Researcher: The target is hydrogenase maturation factor HypA: MHELSIAASIVDYATDFAREHQAESISRIELEVGQLSGVITDSLEFAMEEAVKGSVLEKAEVVIIEIAGRSECKQCHTQFDNSDWYTPCPNCQAIDSEIIGGKELLIRSVVIG

The starting design is a 76-residue minibinder: SVDEEFERLFSKMIELLEKLAKAKSEKEFMRIVKEIDKVRQETIKLLKKNPNKEKAREILVELMKEFEEIVDAFNQ

Backbone model:
């Protein structure tokens, strides 16, 4: 829900990273975005395209890696893939589950130059 | 026309943002957020097909800023 703000923070991080390494530009940045992160991948892609203008990332390849959501049912402990916070357990149909993967929102790598 | 399609999408998004600002429950709020997400994704897809529509791009950025402000206000 905060794709513009997230993109601005990524650019700020990349700017500090470049400064710390005495670089004028970054050639590639990889982001991991979980399906259960609350961030819409297409919206973050759009937000990044806007945020990089005039920054060290302006000419960078921005790669967004979408990570599958995974949950564990609290009733029967079945682990299952899901892309929606409200997916029922495929084994027992309970909607009481714990997210065990797919909440990622992080910078995976930054390549200088 | 492409301009008429952008107008439709922006009008819908503005209507949804007004409803979102007035939402009284988390259930209603999240339902409207999902509708906004669909319209936003459709708008982004249309912008990808029409890269010369800079004004439409600017409008989407401003609507996304308003969306984030409304979300921040609801969580307070």

Where do they meet?

Modeller: The binder's second and third helices cover two parts of the target: its N-terminus, M1 to S5, and the stretch from I40 to K53, where F46 sits among acidic residues. All structures and binding effects here are computed predictions, not measurements.

Researcher: Taking that design as the parent sequence, is K48Y harmful or helpful to the complex?

Modeller: Very harmful, the predictions say. K48, on helix 2, forms a salt bridge with target E45, and the mutant has no reliable placement. Tyrosine is uncharged, so losing that pairing is a likely cause.

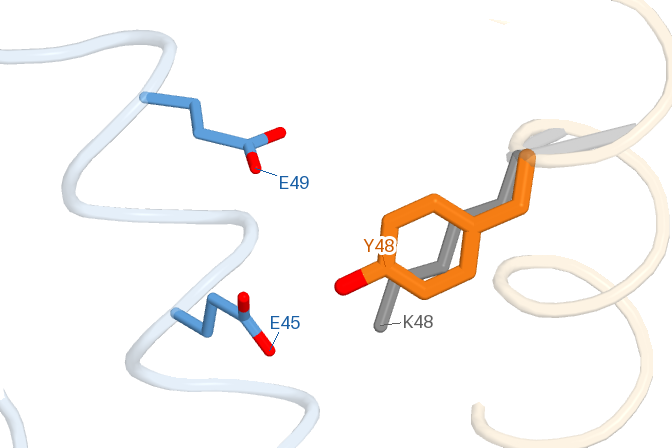
K48Y overlaid on the parent pose near target E45 and E49, with the old side chain gray, the new orange and target residues blue. Only one of the repeated predictions is pictured each time, with dashes for its possible hydrogen bonds; the text goes by what most predictions agree on, which may be fewer bonds.

Researcher: Are D37Y, E68N and D72S together bad news for binding?

Modeller: Yes, predicted binding suffers badly. In the parent sequence, D37 rests on target I40 and D72 hydrogen-bonds to target H2. E68, on helix 3, hydrogen-bonds to the backbone of target E3, L4 and S5, and to the S5 side chain. The mutant's pose is uncertain. Its shorter side chains at 68 and 72 may fall short, but no single mutation can be blamed.

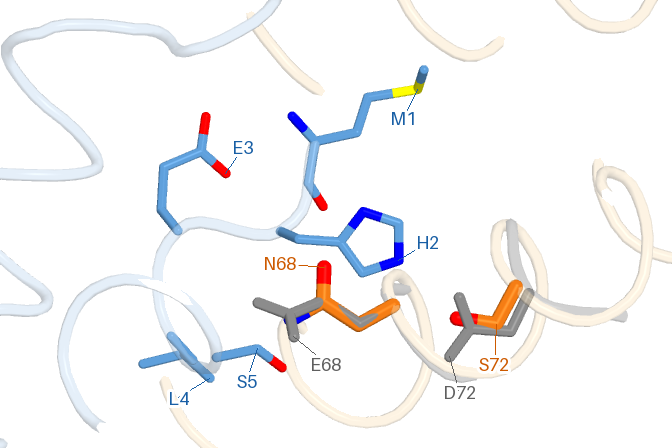
E68N and D72S overlaid on the parent pose beside target M1 to S5.

Researcher: Would K65Q help or hurt the interaction?

Modeller: Neither, really, as modelled. On helix 3, lysine only grazes target L4, while glutamine settles against it. Binder R57 meanwhile loses its packing against target E50.

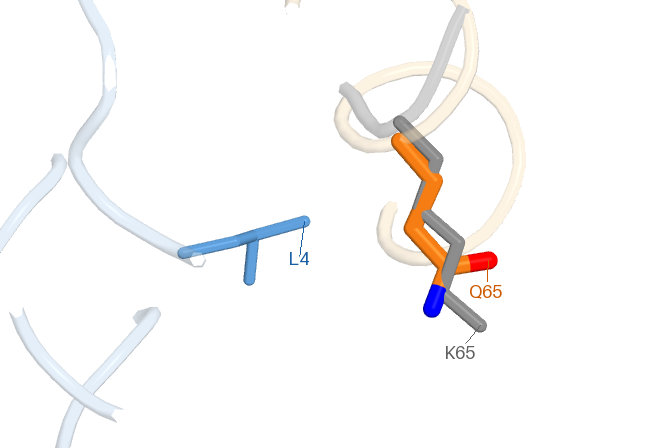
K65Q beside target L4.

Researcher: Does D72H undermine what the parent sequence does well?

Modeller: Yes, predicted binding falls sharply. Histidine loses aspartate's hydrogen bond to target H2 and finds no lasting partner. Binder R40 and V71 also stop packing against target S43 and M1, respectively. A carboxylate seems the better match for target H2.

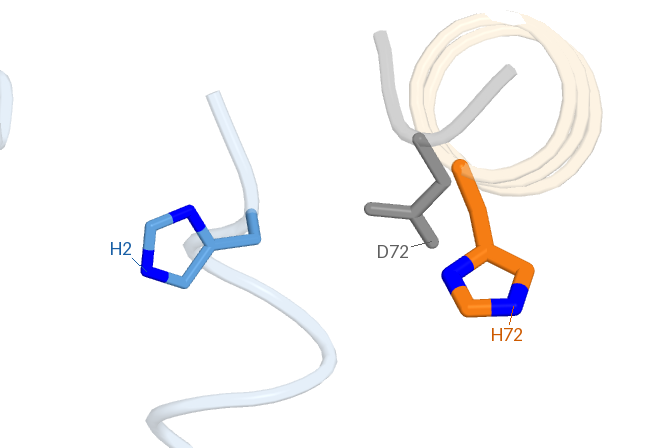
D72H beside target H2.

Researcher: Is E68K harmful or helpful?

Modeller: Very harmful in the prediction, with no dependable pose. A positive charge might look attractive near target E3, but lysine cannot accept hydrogen bonds from backbone amides as glutamate can. Those bonds probably outweigh the repulsion.

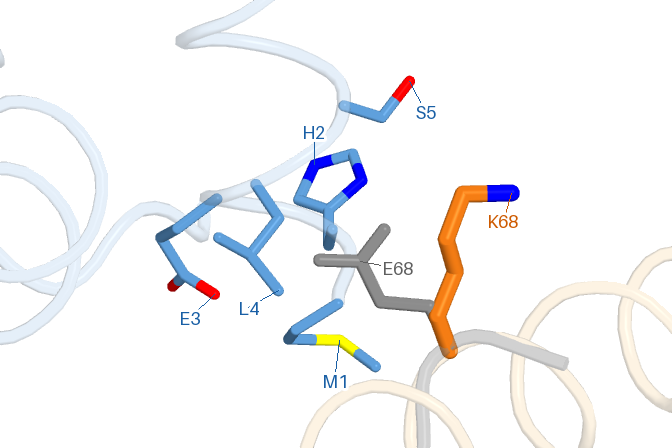
E68K beside target M1 to S5.

Researcher: Is E68M bad news?

Modeller: Yes, computed binding drops steeply, and the placement is uncertain. Methionine could in principle mimic glutamate's packing against target H2 and L4, but not its hydrogen bonding, which again points to the carboxylate.

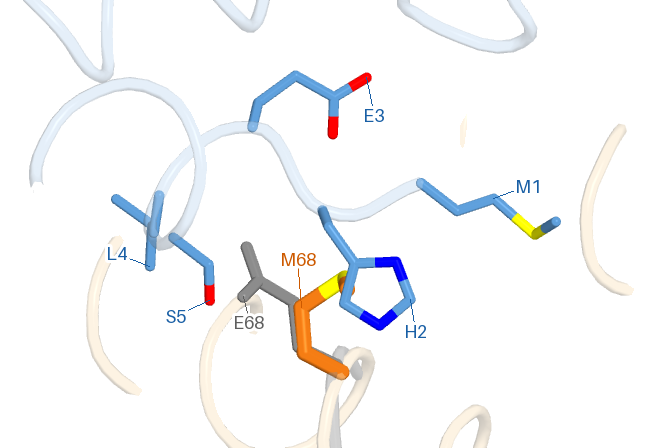
E68M overlaid on the parent pose beside target M1 to S5.

Researcher: Would V71N help or hurt?

Modeller: It is predicted to hurt. Valine, on helix 3, lies against target M1 and H2. Asparagine keeps the H2 contact and adds a hydrogen bond there, but leaves M1. Nonpolar contact with methionine appears to be worth more.

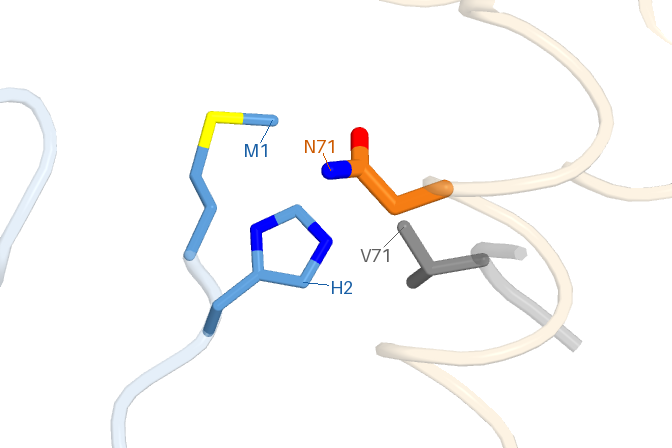
V71N beside target M1 and H2.

Researcher: Do L20A, K55E and E58A undermine the parent sequence?

Modeller: No, they improve its predicted binding, and this mutant becomes the parent sequence. Position 20 is on helix 1 and the others on helix 3. None holds a steady target contact before or after, and binder R40 loses its packing against target S43, so the contacts don't explain the gain.

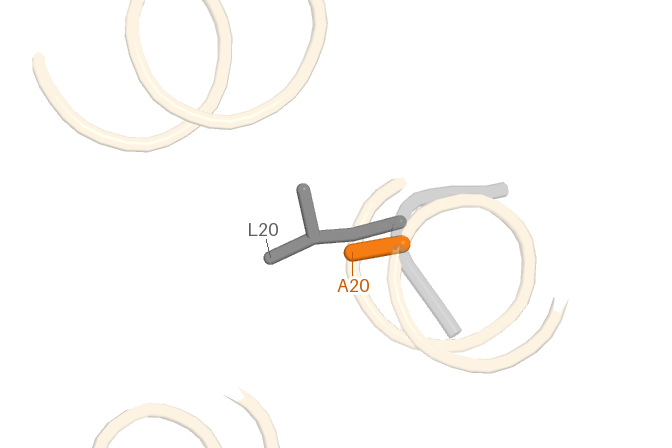
L20A, with no target residue close enough to show.

Researcher: Are I44N, K48R and E68H harmful or helpful?

Modeller: Very harmful, as computed, leaving no trustworthy pose. Asparagine puts a polar group where I44, on helix 2, meets target S43 and F46. Arginine keeps the charge facing target E45, while histidine replaces the carboxylate holding the target's N-terminal backbone. Their effects can't be separated.

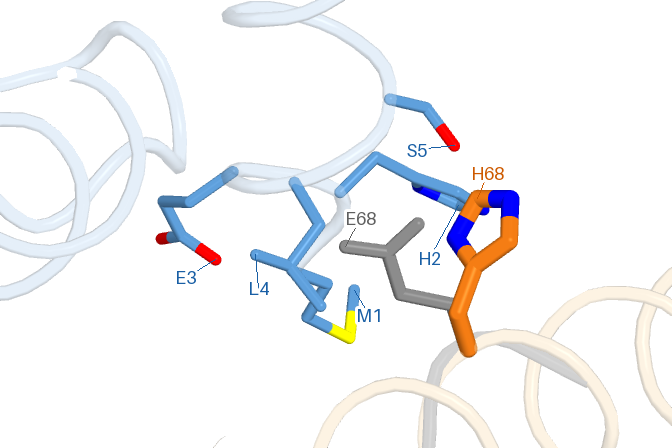
E68H overlaid on the parent pose beside target M1 to S5.

Researcher: Is K27R bad news for binding?

Modeller: No, the prediction is neutral. Both residues are positive, and neither steadily touches the target from this helix 2 position. The parent sequence keeps lysine.

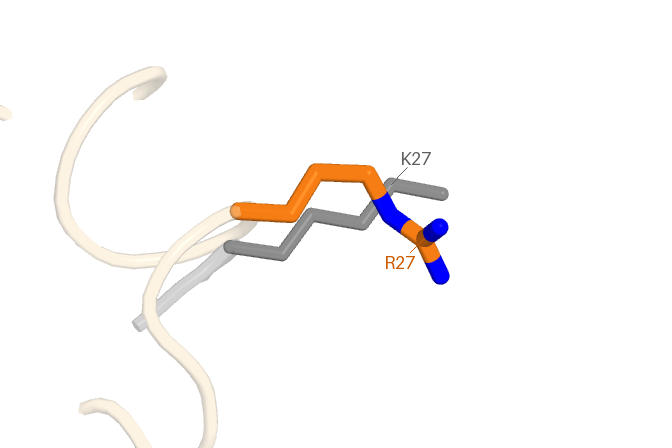
K27R, with no target residue close enough to show.

Researcher: Would R57Q, L60A and F67L help or hurt?

Modeller: They hurt predicted binding severely. On helix 3, R57 forms salt bridges with target E49 and E50 and joins binder L60 against target F46, while F67 contacts target M1. The mutant cannot be placed reliably, plausibly because it sheds both charge and nonpolar bulk.

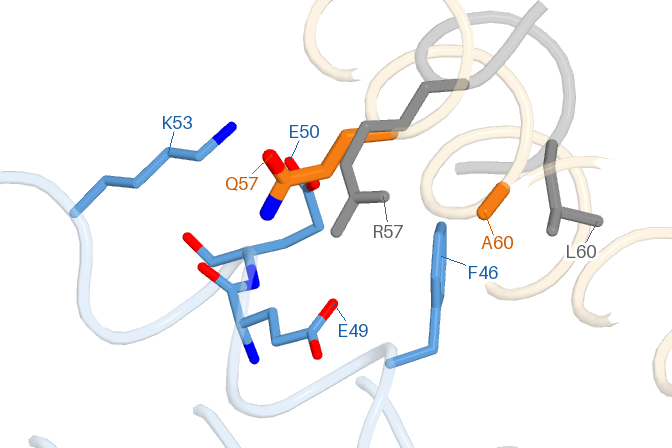
R57Q and L60A overlaid on the parent pose near target F46, E49, E50 and K53.

Researcher: Does L47K undermine the interaction?

Modeller: Yes, the modelled loss is large, and no clear pose emerges. L47, on helix 2, presses against target F46. Despite the target's nearby acids, a charged lysine is probably poor cover for that ring.

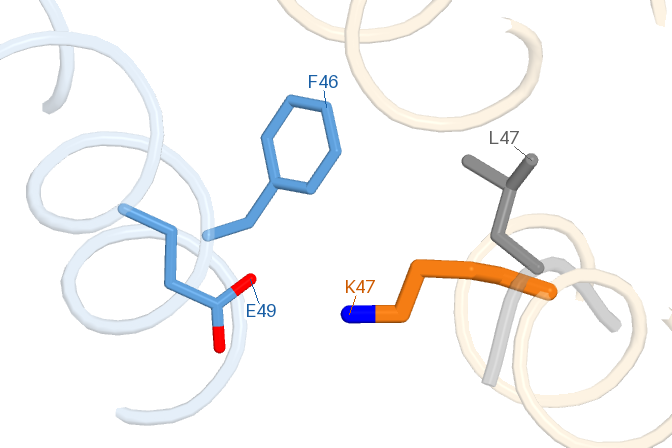
L47K overlaid on the parent pose near target F46 and E49.

Researcher: Is D37E harmful or helpful?

Modeller: Neither; it is predicted to be roughly neutral and isn't kept. The longer acid on helix 2 leaves target I40 and just brushes target M1, while binder Q41 gains a hydrogen bond to target S43. These shifts may cancel.

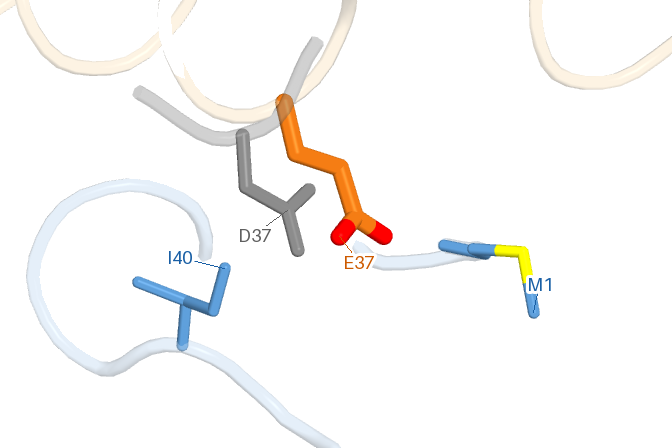
D37E beside target M1 and I40.

Researcher: Are K34I, R40Y and E68L bad news?

Modeller: Yes, expected binding suffers greatly, with the pose unresolved. On helix 2, K34 only skims target Y86, but R40 makes a salt bridge with target E3 and a hydrogen bond to target S43. Tyrosine removes that charge, and leucine cannot supply E68's hydrogen bonds. Either loss could contribute.

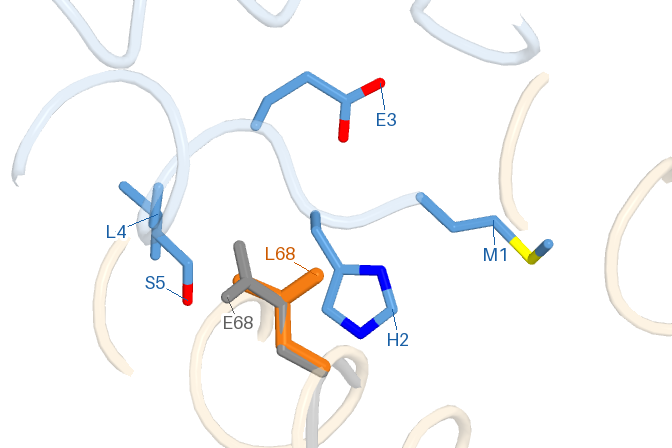
E68L overlaid on the parent pose beside target M1 to S5.

Researcher: Would R40Y, K48V and D72Q help or hurt?

Modeller: Hurt, by a wide predicted margin. They remove the charged partners of target E3, E45 and H2, respectively, and the mutant has no convincing placement. Keeping binder E68 is apparently not enough.

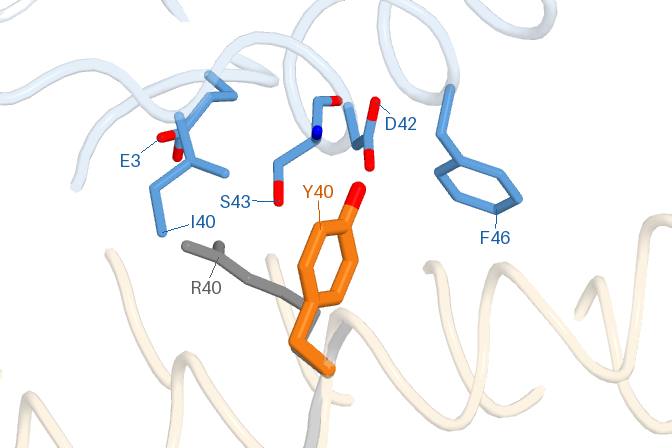
R40Y overlaid on the parent pose near target E3, I40, D42, S43 and F46.

Researcher: Does D37Q undermine what the parent sequence does well?

Modeller: No, it builds on it, raising predicted binding, and joins the parent sequence. Both residues lie against target I40, so contacts alone don't explain this. Since glutamate brings no gain, a neutral amide may suit that nonpolar neighbor better than an acid.

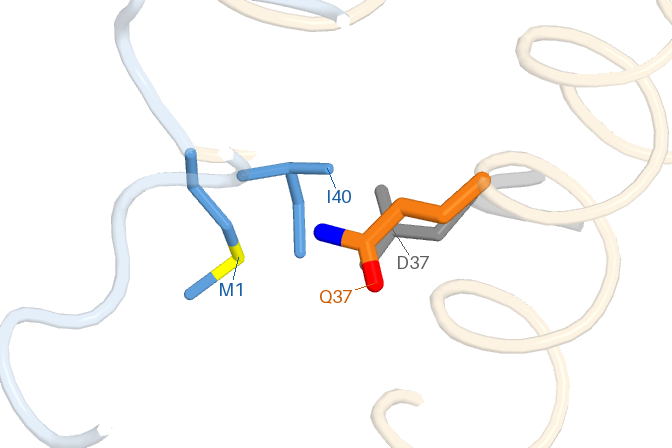
D37Q beside target M1 and I40.

Researcher: Are S25E, E54T and K65Q harmful or helpful?

Modeller: Neither, in the predictions, so the parent sequence stands. Position 25, in a loop, and 54, on helix 3, make no lasting target contact either way. At 65, both lysine and glutamine rest against target L4.

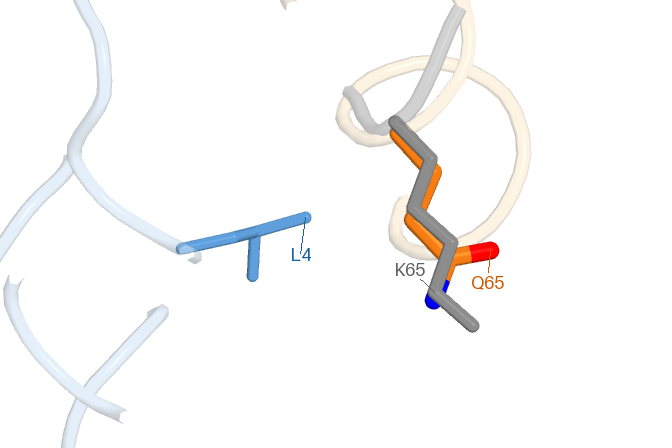
K65Q beside target L4.

Researcher: Are Q37Y, R40T and L60I bad news for binding?

Modeller: Yes, predicted binding is far worse. Tyrosine keeps the contact with target I40 and adds packing and hydrogen bonds to target M1 and E3, and isoleucine still meets target F46. But threonine loses arginine's salt bridge to target E3 and hydrogen bond to target S43, and binder F67 comes off target M1. Those losses may outweigh the new contacts, though no mutation is isolated.

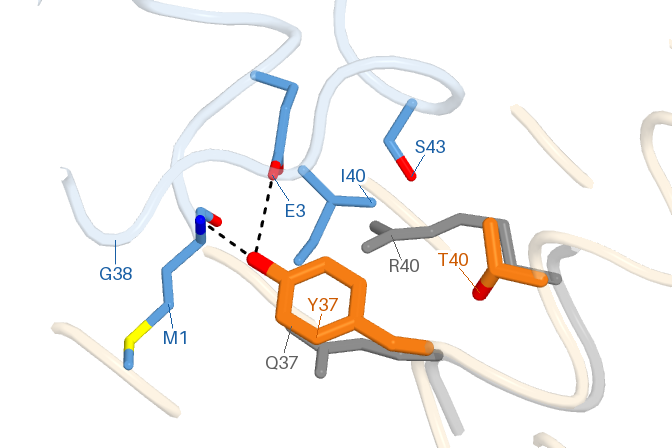
Q37Y and R40T near target M1, E3, G38, I40 and S43.

Researcher: Which design comes out best?

Modeller: The one carrying L20A, D37Q, K55E and E58A: SVDEEFERLFSKMIELLEKAAKAKSEKEFMRIVKEIQKVRQETIKLLKKNPNKEEARAILVELMKEFEEIVDAFNQ

It is predicted to bind far better than the starting design, with a confidently modelled interface.

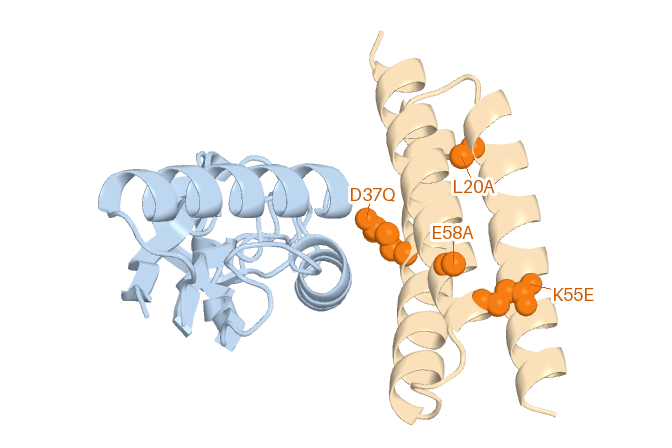
The final complex, with the target pale blue, the binder pale orange and side chains that differ from the start as orange spheres.

Researcher: What does this target want from a binder?

Modeller: At the target's N-terminus, the predictions favor binder E68 to hydrogen-bond with the backbone, D72 to pair with target H2, and nonpolar V71 against target M1. Around target F46 they favor hydrophobic cover, shown most directly by binder L47, with I44, L60, V61 and M64 alongside. They also favor positive partners for the target's acids: binder K48 for target E45 and, judging only from combined mutations, R40 for target E3 and R57 for target E49 and E50.

Binder position 37 does better with glutamine than with either acid, and 65 accepts lysine or glutamine. Mutations away from the interface can help too, for reasons the contacts don't reveal. The predictions argue against replacing the carboxylates at 68 and 72, removing salt bridges, or putting polar side chains at 47 and 71, even when one gains a hydrogen bond.